Interviewer: The target is a putative acetyltransferase from Actinomycetes.

Target sequence: MGYRLEGPVLEGTRVRLEPLEQRHAPDLARAAEESRDSYGFTWVPRADEVADYITTQHGRVATGRLAPYAQISLATGRAVGATAFWEPRTLPDTDVLYAVEVGFSWLAASAQGTGINAESKLLLFRHAFEQWNVRRVDLKTDARNERSRAAIASVGARFEGVLRNWSRSWAPARTAPCGTRRSSRSPTTSGRR

Starting binder: MSFSFSPDSDAARFTLTPENIKFPLGPFQKELMKKNAKKYLEEEGVDTSDIDLEGIVLDLFIF

Structure prediction before any mutation:
């Protein structure tokens, strides 16, 4: 039996991270539909897909490779997004956790810019480094997402490079904001200043 | 789930290590985080004079 990630409750002052469960689905459905403008590069379920989203993530929990969370706003008591540990890597032939990724993160539009996501990341990093004693935490974002790249760098993460054509198997075509299906009406003035 | 048709499905990878993580496992250090974001953007050739660094720090991993 291989290593299995464990997802304990983690609590700060703005946010509590609870293991993701179906009881979170009504709140997450509302959260995902507030505004979807920021979700071009992240798997965020539509309201009618949330139950299946949670079931899919529980399938990954069963393999020991994912510890998914609901992000609970302590100001409202509502689930406002998701995050996770995943992709555990152990020292060879041991159960000693060497590395983990933090990802699968999204928040309701109203929760963005409030410090909730920042605290969620600090809770996850603290747990990984202080409780699990990992040697590294991995973070990834779409290479075009300059805002997210700067946010990742702000916590002291070091840029290691761009993985070309990396996300082919996980990014649904209809959630990408790219112009593969855009009207050909070219805006000649946008972004040229 | 279908394959994305975007030619720009590249990922930027970052790593935290014990050496890097010397920033705040304690009290909030917003100004240090803004300095780190500014330095990163400037090293990438981005003019930061009109960038909302505080918003970036508060939004962490908005995707």
């Amino acid at each position: 039996m291989g290593y299995r990630l464990e997802g304990p409750v983690l609590e700060g002052t703005r946010v509590r991270l609870e293991p993701l469960e179906q009881r979170h689905a009504p709140d997450l459905a509302r959260a995902a539909e507030e505004s979807r403008d920021s979700y071009g590069f992240t798997w965020v379920p539509r309201a009618d897909e949330v139950a299946d989203y949670i079931t899919t993530q529980h399938g990954r929990v069963a393999t020991g490779r994912l510890a998914p969370y609901a992000q609970i706003s302590l100001a409202t008591g509502r689930a406002v997004g998701a995050t996770a540990f995943w992709e555990p890597r152990t020292l060879p032939d041991t159960d000693v956790l060497y590395a983990v990724e933090v990802g699968f993160s999204w928040l309701a539009a109203s929760a963005q810019g409030t410090g909730i996501n920042a605290e969620s990341k600090l809770l996850l990093f603290r747990h990984a480094f202080e409780q699990w004693n990992v040697r590294r935490v991995d973070l990834k974002t779409d290479a075009r997402n300059e805002r997210s790249r700067a946010a990742i760098a702000s916590v002291g993460a070091r840029f290691e490079g761009v993985l070309r054509n990396w996300s082919r198997s996980w990014a649904p075509a209809r959630t990408a904001p790219c112009g593969t299906r855009r009207s050909s009406r070219s805006p000649t003035t946008s972004g040229r200043r | 789930m279908s394959f994305s048709f975007s030619p720009d499905s590249d990922a930027a990878r970052f790593t935290l290590t014990p050496e890097n993580i010397k920033f705040p496992l304690g009290p909030f250090q917003k100004e240090l985080m803004k300095k780190n974001a500014k330095k990163y953007l400037e090293e990438e050739g981005v003019d930061t004079s009109d960038i909302d660094l505080e918003g970036i720090v508060l939004d962490l991993f908005i995707f």

Designer: All structures and binding outcomes here are computer predictions, not measurements.

Interviewer: The first mutant makes two substitutions in the binder, S6E and A37S. What do the original residues touch?

Designer: S6, in a loop, has no lasting contact, while A37, in the first helix, rests against target A150 and S154. The mutant underperforms the starting design in silico. E6 reaches target S169, and S37 hydrogen-bonds to the backbone of A150 but leaves S154. A hydroxyl may suit that snug spot less than alanine, though either substitution could be responsible.

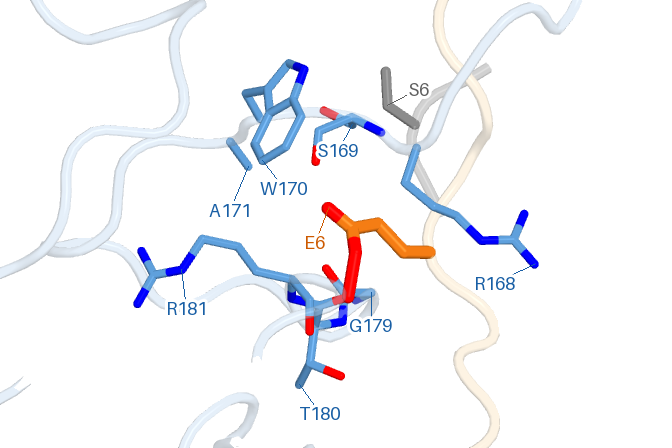
S6E near target R168 and S169, with the old side chain gray, the new one orange and target residues blue. Throughout, dashed lines are the polar contacts of just the one model drawn; only those that persist from model to model count as bonds in the text.

Interviewer: What about D59Y with F63R?

Designer: D59, in the second helix, forms a salt bridge with target R147 and hydrogen bonds with G113 and N117. The terminal F63 lies against target T42, S105 and T141. The pair is predicted to be deleterious. Y59 meets R147 without an opposing charge, and R63 only grazes the surface, so lost charge pairing and lost packing may both contribute.

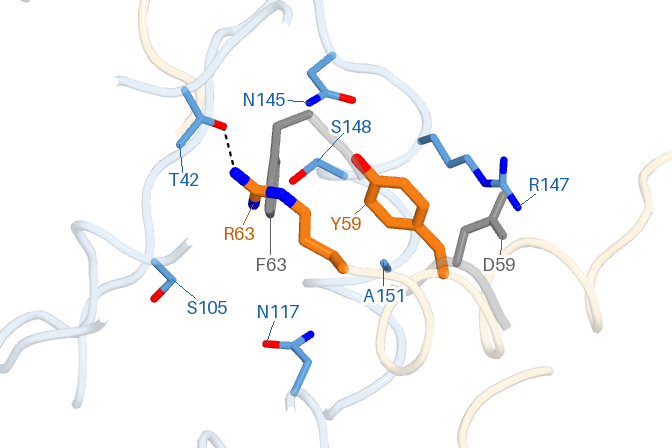
D59Y and F63R with target R147, T42 and S105.

Interviewer: And L25F with L58D?

Designer: Loop residue L25 touches target R126 and E130, and helical L58 touches target G113. Together the substitutions are predicted to be neutral, so we keep the starting design. F25 moves to target L122, while D58 hardly reaches G113. These positions may be tolerant, or the effects may cancel.

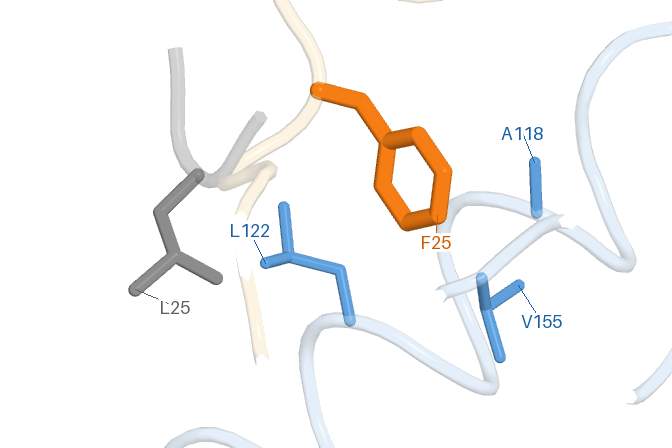
L25F near target A118, L122 and V155.

Interviewer: What does F23L do alone?

Designer: F23 sits in a loop against target L122 and V155. This mutant is more likely to bind, by the model, and becomes the current lead. L23 retains V155, its neighbor P24 now reaches it too, and binder F61 meets target A118. A smaller hydrophobic side chain plausibly lets the loop settle closer.

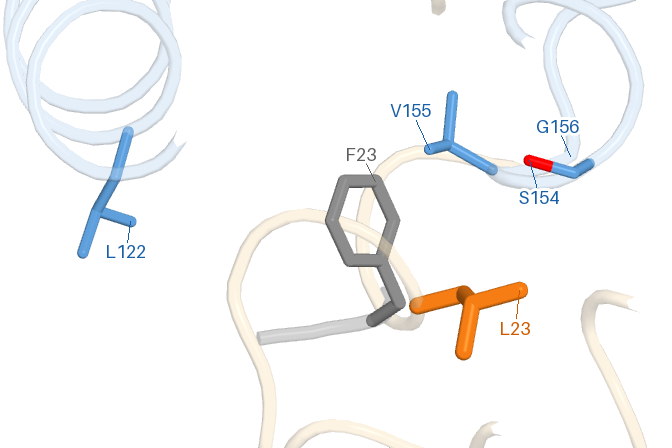
F23L beside target L122 and V155.

Interviewer: How about D10E and T15Y on that background?

Designer: D10, just before the binder's strand, hydrogen-bonds to the backbones of target A143 and N165. T15, within the strand, pairs with the backbone of target R158 and touches R136 and E160. The mutant is far inferior by the score, and the pose shifts. Y15 keeps those contacts, but E10 loses the N165 bond, and binder D8 loses its salt bridge to target R168. The longer glutamate may unsettle this loop, although the bulky tyrosine could also be responsible.

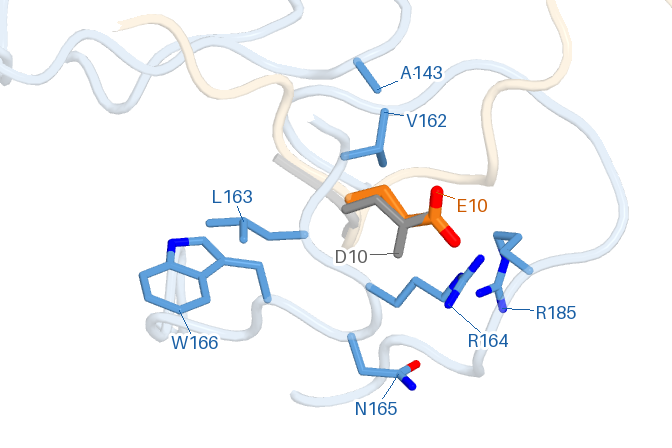
D10E near target A143, V162 and N165.

Interviewer: What happens with L16I and F63M?

Designer: Strand residue L16 nestles against target F125, F129, L139 and A157, and F63 now hydrogen-bonds through its backbone to target N117. The combination is expected to reduce affinity. I16 keeps the same partners, whereas M63 loses its bond and only brushes the target. The cause could be that looser end or isoleucine's different shape.

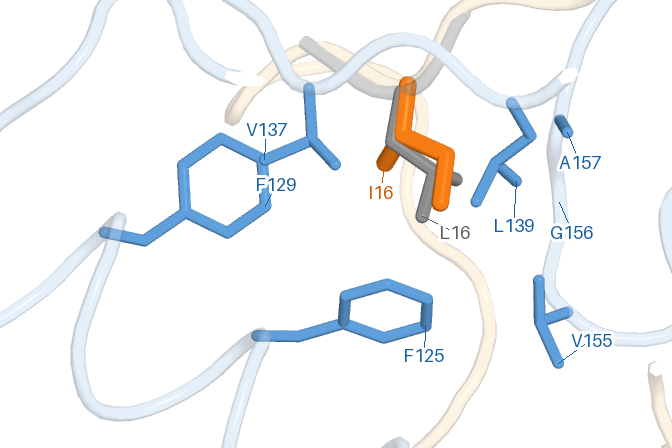
L16I among target F125, F129 and L139.

Interviewer: And I21L?

Designer: I21, in the loop after the strand, leans on target F129. The mutant underperforms the current lead in silico. L21 still touches F129, but binder P24 leaves target F125 and V155, and binder L16 leaves target L139. Any cost appears indirect, arising through the neighbors.

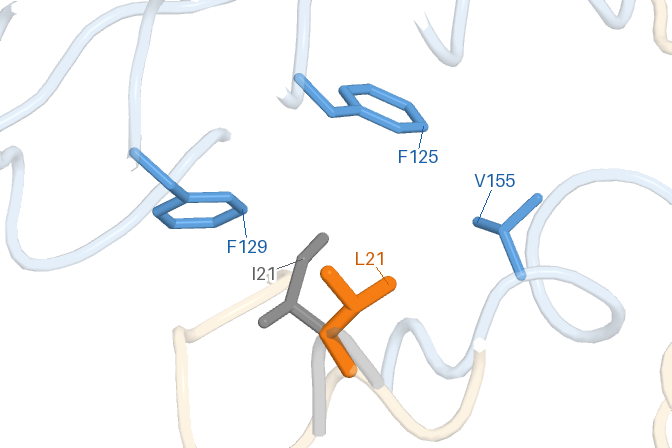
I21L near target F125 and F129.

Interviewer: What of T15D with I62Q?

Designer: T15 lies by target R136 and E160, and I62, in the tail, touches target Q112. This mutant is less likely to bind, by the model. D15 gains a salt bridge with R136 but also sits near the negative E160, while Q62 has no lasting contact. Repulsion may offset the attraction, and the tail's lost packing may add to the cost.

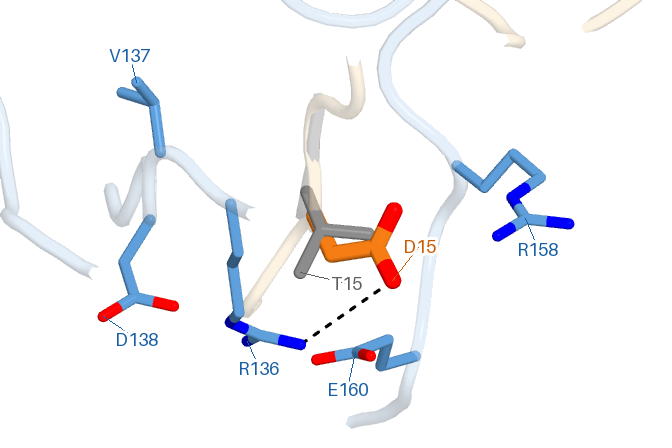
T15D with target R136 and E160.

Interviewer: How does F14Y fare alongside L23A?

Designer: F14, on the strand, fits among target R149, I152, A153, A157, R158 and F159, while L23 touches target V155. The pair is predicted to be strongly deleterious. Y14 hydrogen-bonds to R149 but loses A153, and A23 makes no steady contact. A hydroxyl in a largely nonpolar pocket and a shortened loop anchor are both plausible causes.

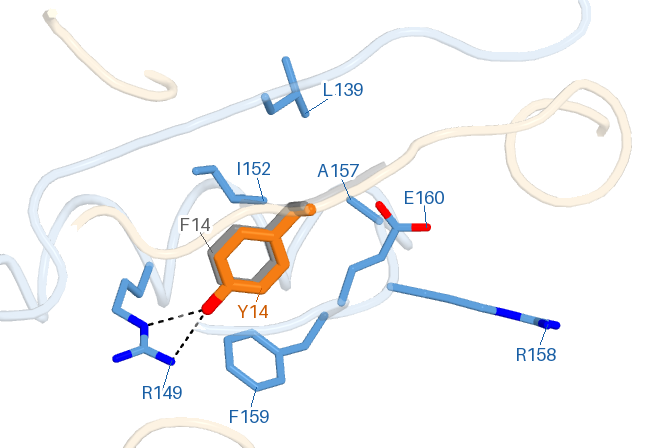
F14Y among target R149, I152 and F159.

Interviewer: And S6R with F14H?

Designer: S6 skims the target loop around R168, and F14 occupies the pocket just described. The mutant is inferior by the score, with a shifted pose. R6 places a positive charge beside R168, and H14 loses target R149, A153 and A157. Repulsion, poorer filling of the pocket, or both could explain it.

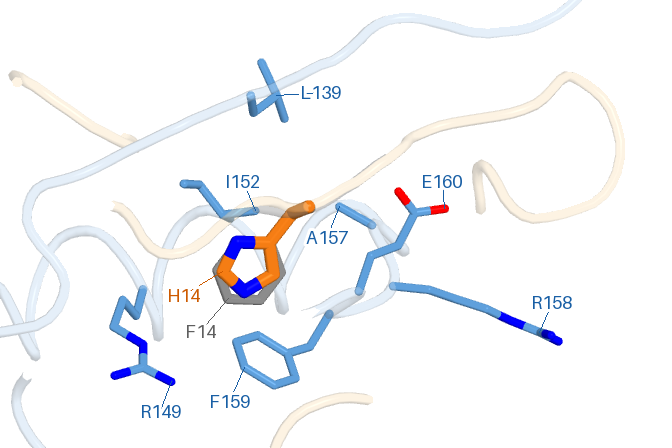
F14H near target I152, R158 and F159.

Interviewer: What about A11L with K22V?

Designer: A11, on the strand, pairs with the backbone of target L163 and touches W166. Loop residue K22 has no stable partner. The combination is expected to enhance affinity and becomes the current lead, with F23L retained. L11 keeps its contacts and also reaches target K140. V22 presses against target V155 and forms a backbone hydrogen bond with it. Both plausibly add nonpolar packing, but their contributions cannot be separated.

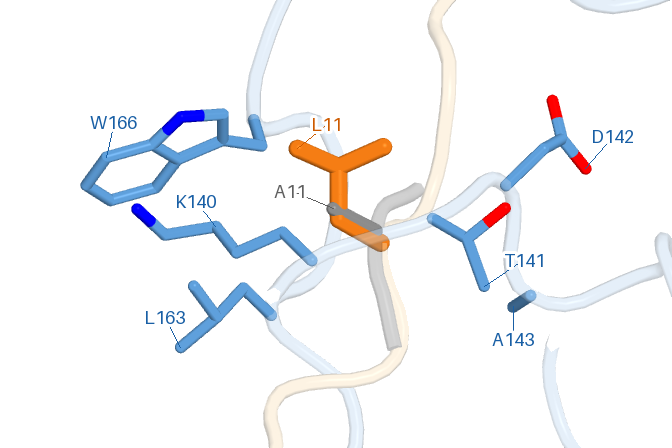
A11L beside target K140, L163 and W166.

Interviewer: What does I56Q do to this lead?

Designer: I56, in the second helix, sits on target R147, A150 and A151. The mutant underperforms in silico. Q56 only grazes R147, and binder G55 loses its backbone bond to that arginine. The flat alanine patch probably prefers a hydrophobic cover to a polar amide.

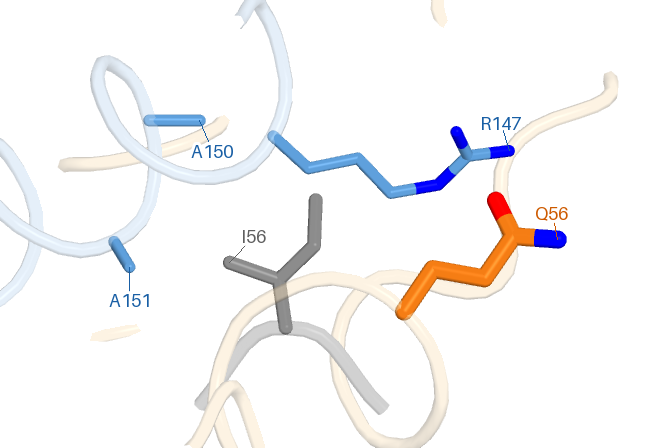
I56Q by target R147, A150 and A151.

Interviewer: And L16P with D59L?

Designer: L16 pairs with the backbone of target V137 and contacts F125 and F129, while D59 forms the salt bridge to target R147. The mutant is far less likely to bind, by the model, which cannot place it reliably. There are no new contacts to trust. Proline lacks the backbone NH used in strand pairing and leucine cannot form a salt bridge, so either could be disruptive.

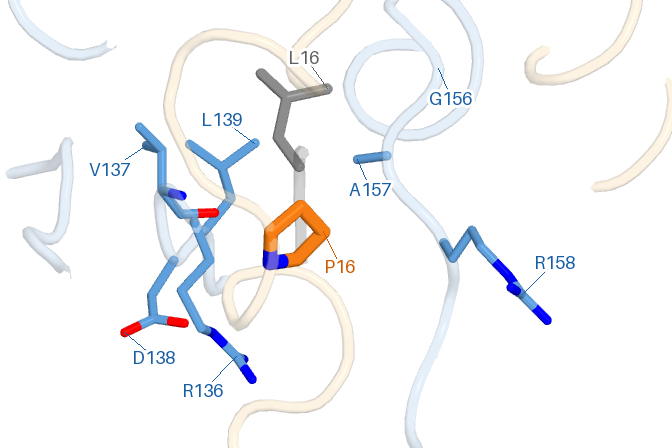
L16P laid onto the earlier design's pose, near target V137 and L139.

Interviewer: How about F14Q with L23W?

Designer: F14 fills its pocket, and L23 now rests on target L122 and F125. This pair is predicted to be deleterious, and the pose moves. Q14 hydrogen-bonds to the backbone of target R149 but loses A157, and W23 spreads onto target R126 and F129. Binder R13 also loses its salt bridge to target E160. Polarity in the pocket or bulk in the loop may displace the binder.

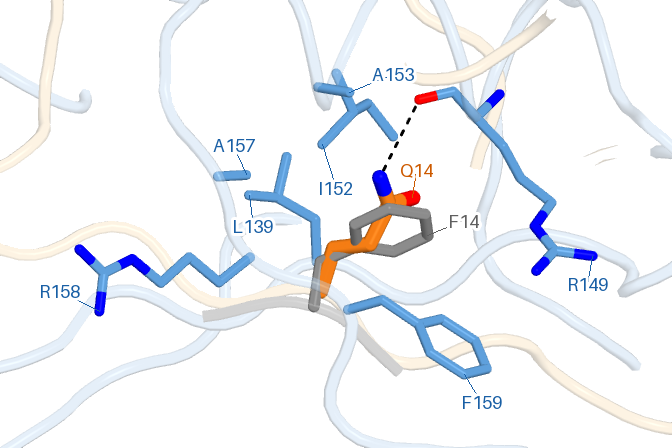
F14Q among target R149, I152 and F159.

Interviewer: What happens with P7K and Y40P?

Designer: Loop residue P7 makes a backbone bond with target S169. Y40, in the first helix, hydrogen-bonds to target R149 and covers A150, A153 and F159. The mutant is inferior by the score. K7 preserves the backbone bond, but P40 touches only A153. Losing the ring and straining the helix with proline seems the likelier cause, though it is not isolated.

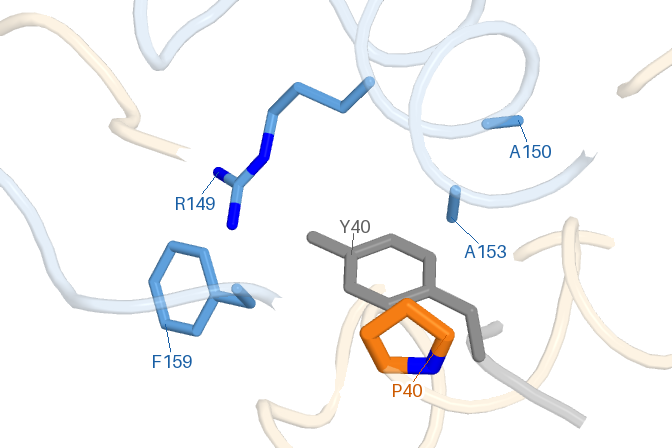
Y40P near target R149, A153 and F159.

Interviewer: And N36Y?

Designer: N36, also in the first helix, hydrogen-bonds to the backbone of target S154. The substitution is expected to reduce affinity. Y36 lies against target S154 and G156 without that bond, suggesting that a short polar side chain serves better here than extra surface.

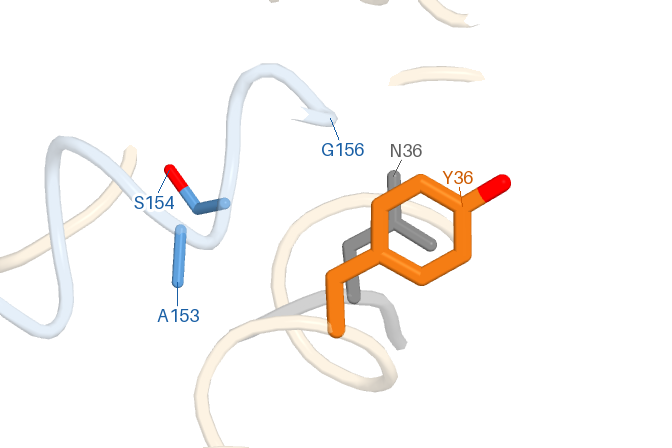
N36Y beside target S154 and G156.

Interviewer: What does I21L do in the current lead?

Designer: Here I21 touches both target F125 and F129. The substitution is predicted to be neutral, and the lead stays as it is. L21 keeps both contacts. The earlier penalty may depend on the surrounding loop, which now includes V22.

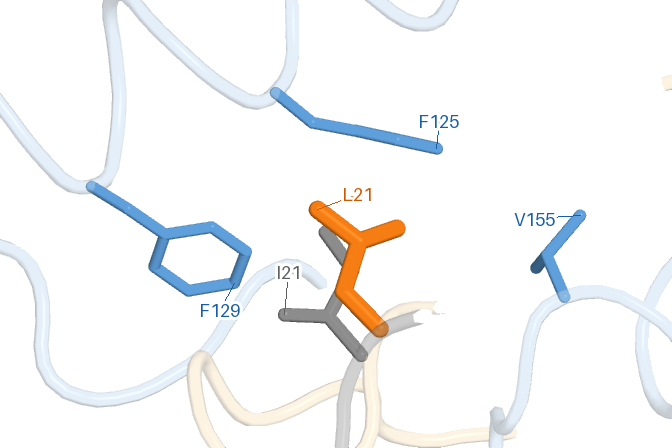
I21L with target F125, F129 and V155.

Interviewer: Which design is best overall?

Designer: The one carrying A11L, K22V and F23L. It is far superior to the start by the score, and its interface is predicted with confidence.

Final binder: MSFSFSPDSDLARFTLTPENIVLPLGPFQKELMKKNAKKYLEEEGVDTSDIDLEGIVLDLFIF

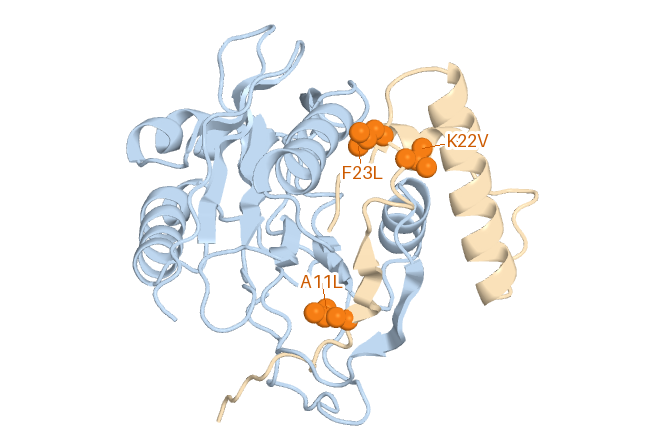
The final complex, with the target pale blue, the binder pale orange and the substituted side chains as orange spheres.

Interviewer: So what does this target want from a binder?

Designer: The predictions favor a strand, binder residues 11 to 16, whose backbone pairs with the target's V137 to T141 on one side and R158 to L163 on the other. They favor phenylalanine at 14 for the pocket by target I152 and F159, and leucine at 16 against target F125 and F129. Medium-sized hydrophobic residues suit binder positions 11 and 21 to 23, and also 56, over target A150 and A151.

The favored polar contacts are specific: binder D10 to target N165, N36 to target S154, Y40 to target R149, and salt bridges from binder R13 to target E160 and from D59 to target R147.

The predictions argue against a polar residue at 56 and a bulky ring at 36. Less certainly, because those substitutions come in pairs, they disfavor polar groups at 14, replacing T15 or D59, and proline at 16 or 40. A new hydrogen bond or salt bridge does not by itself ensure better predicted binding.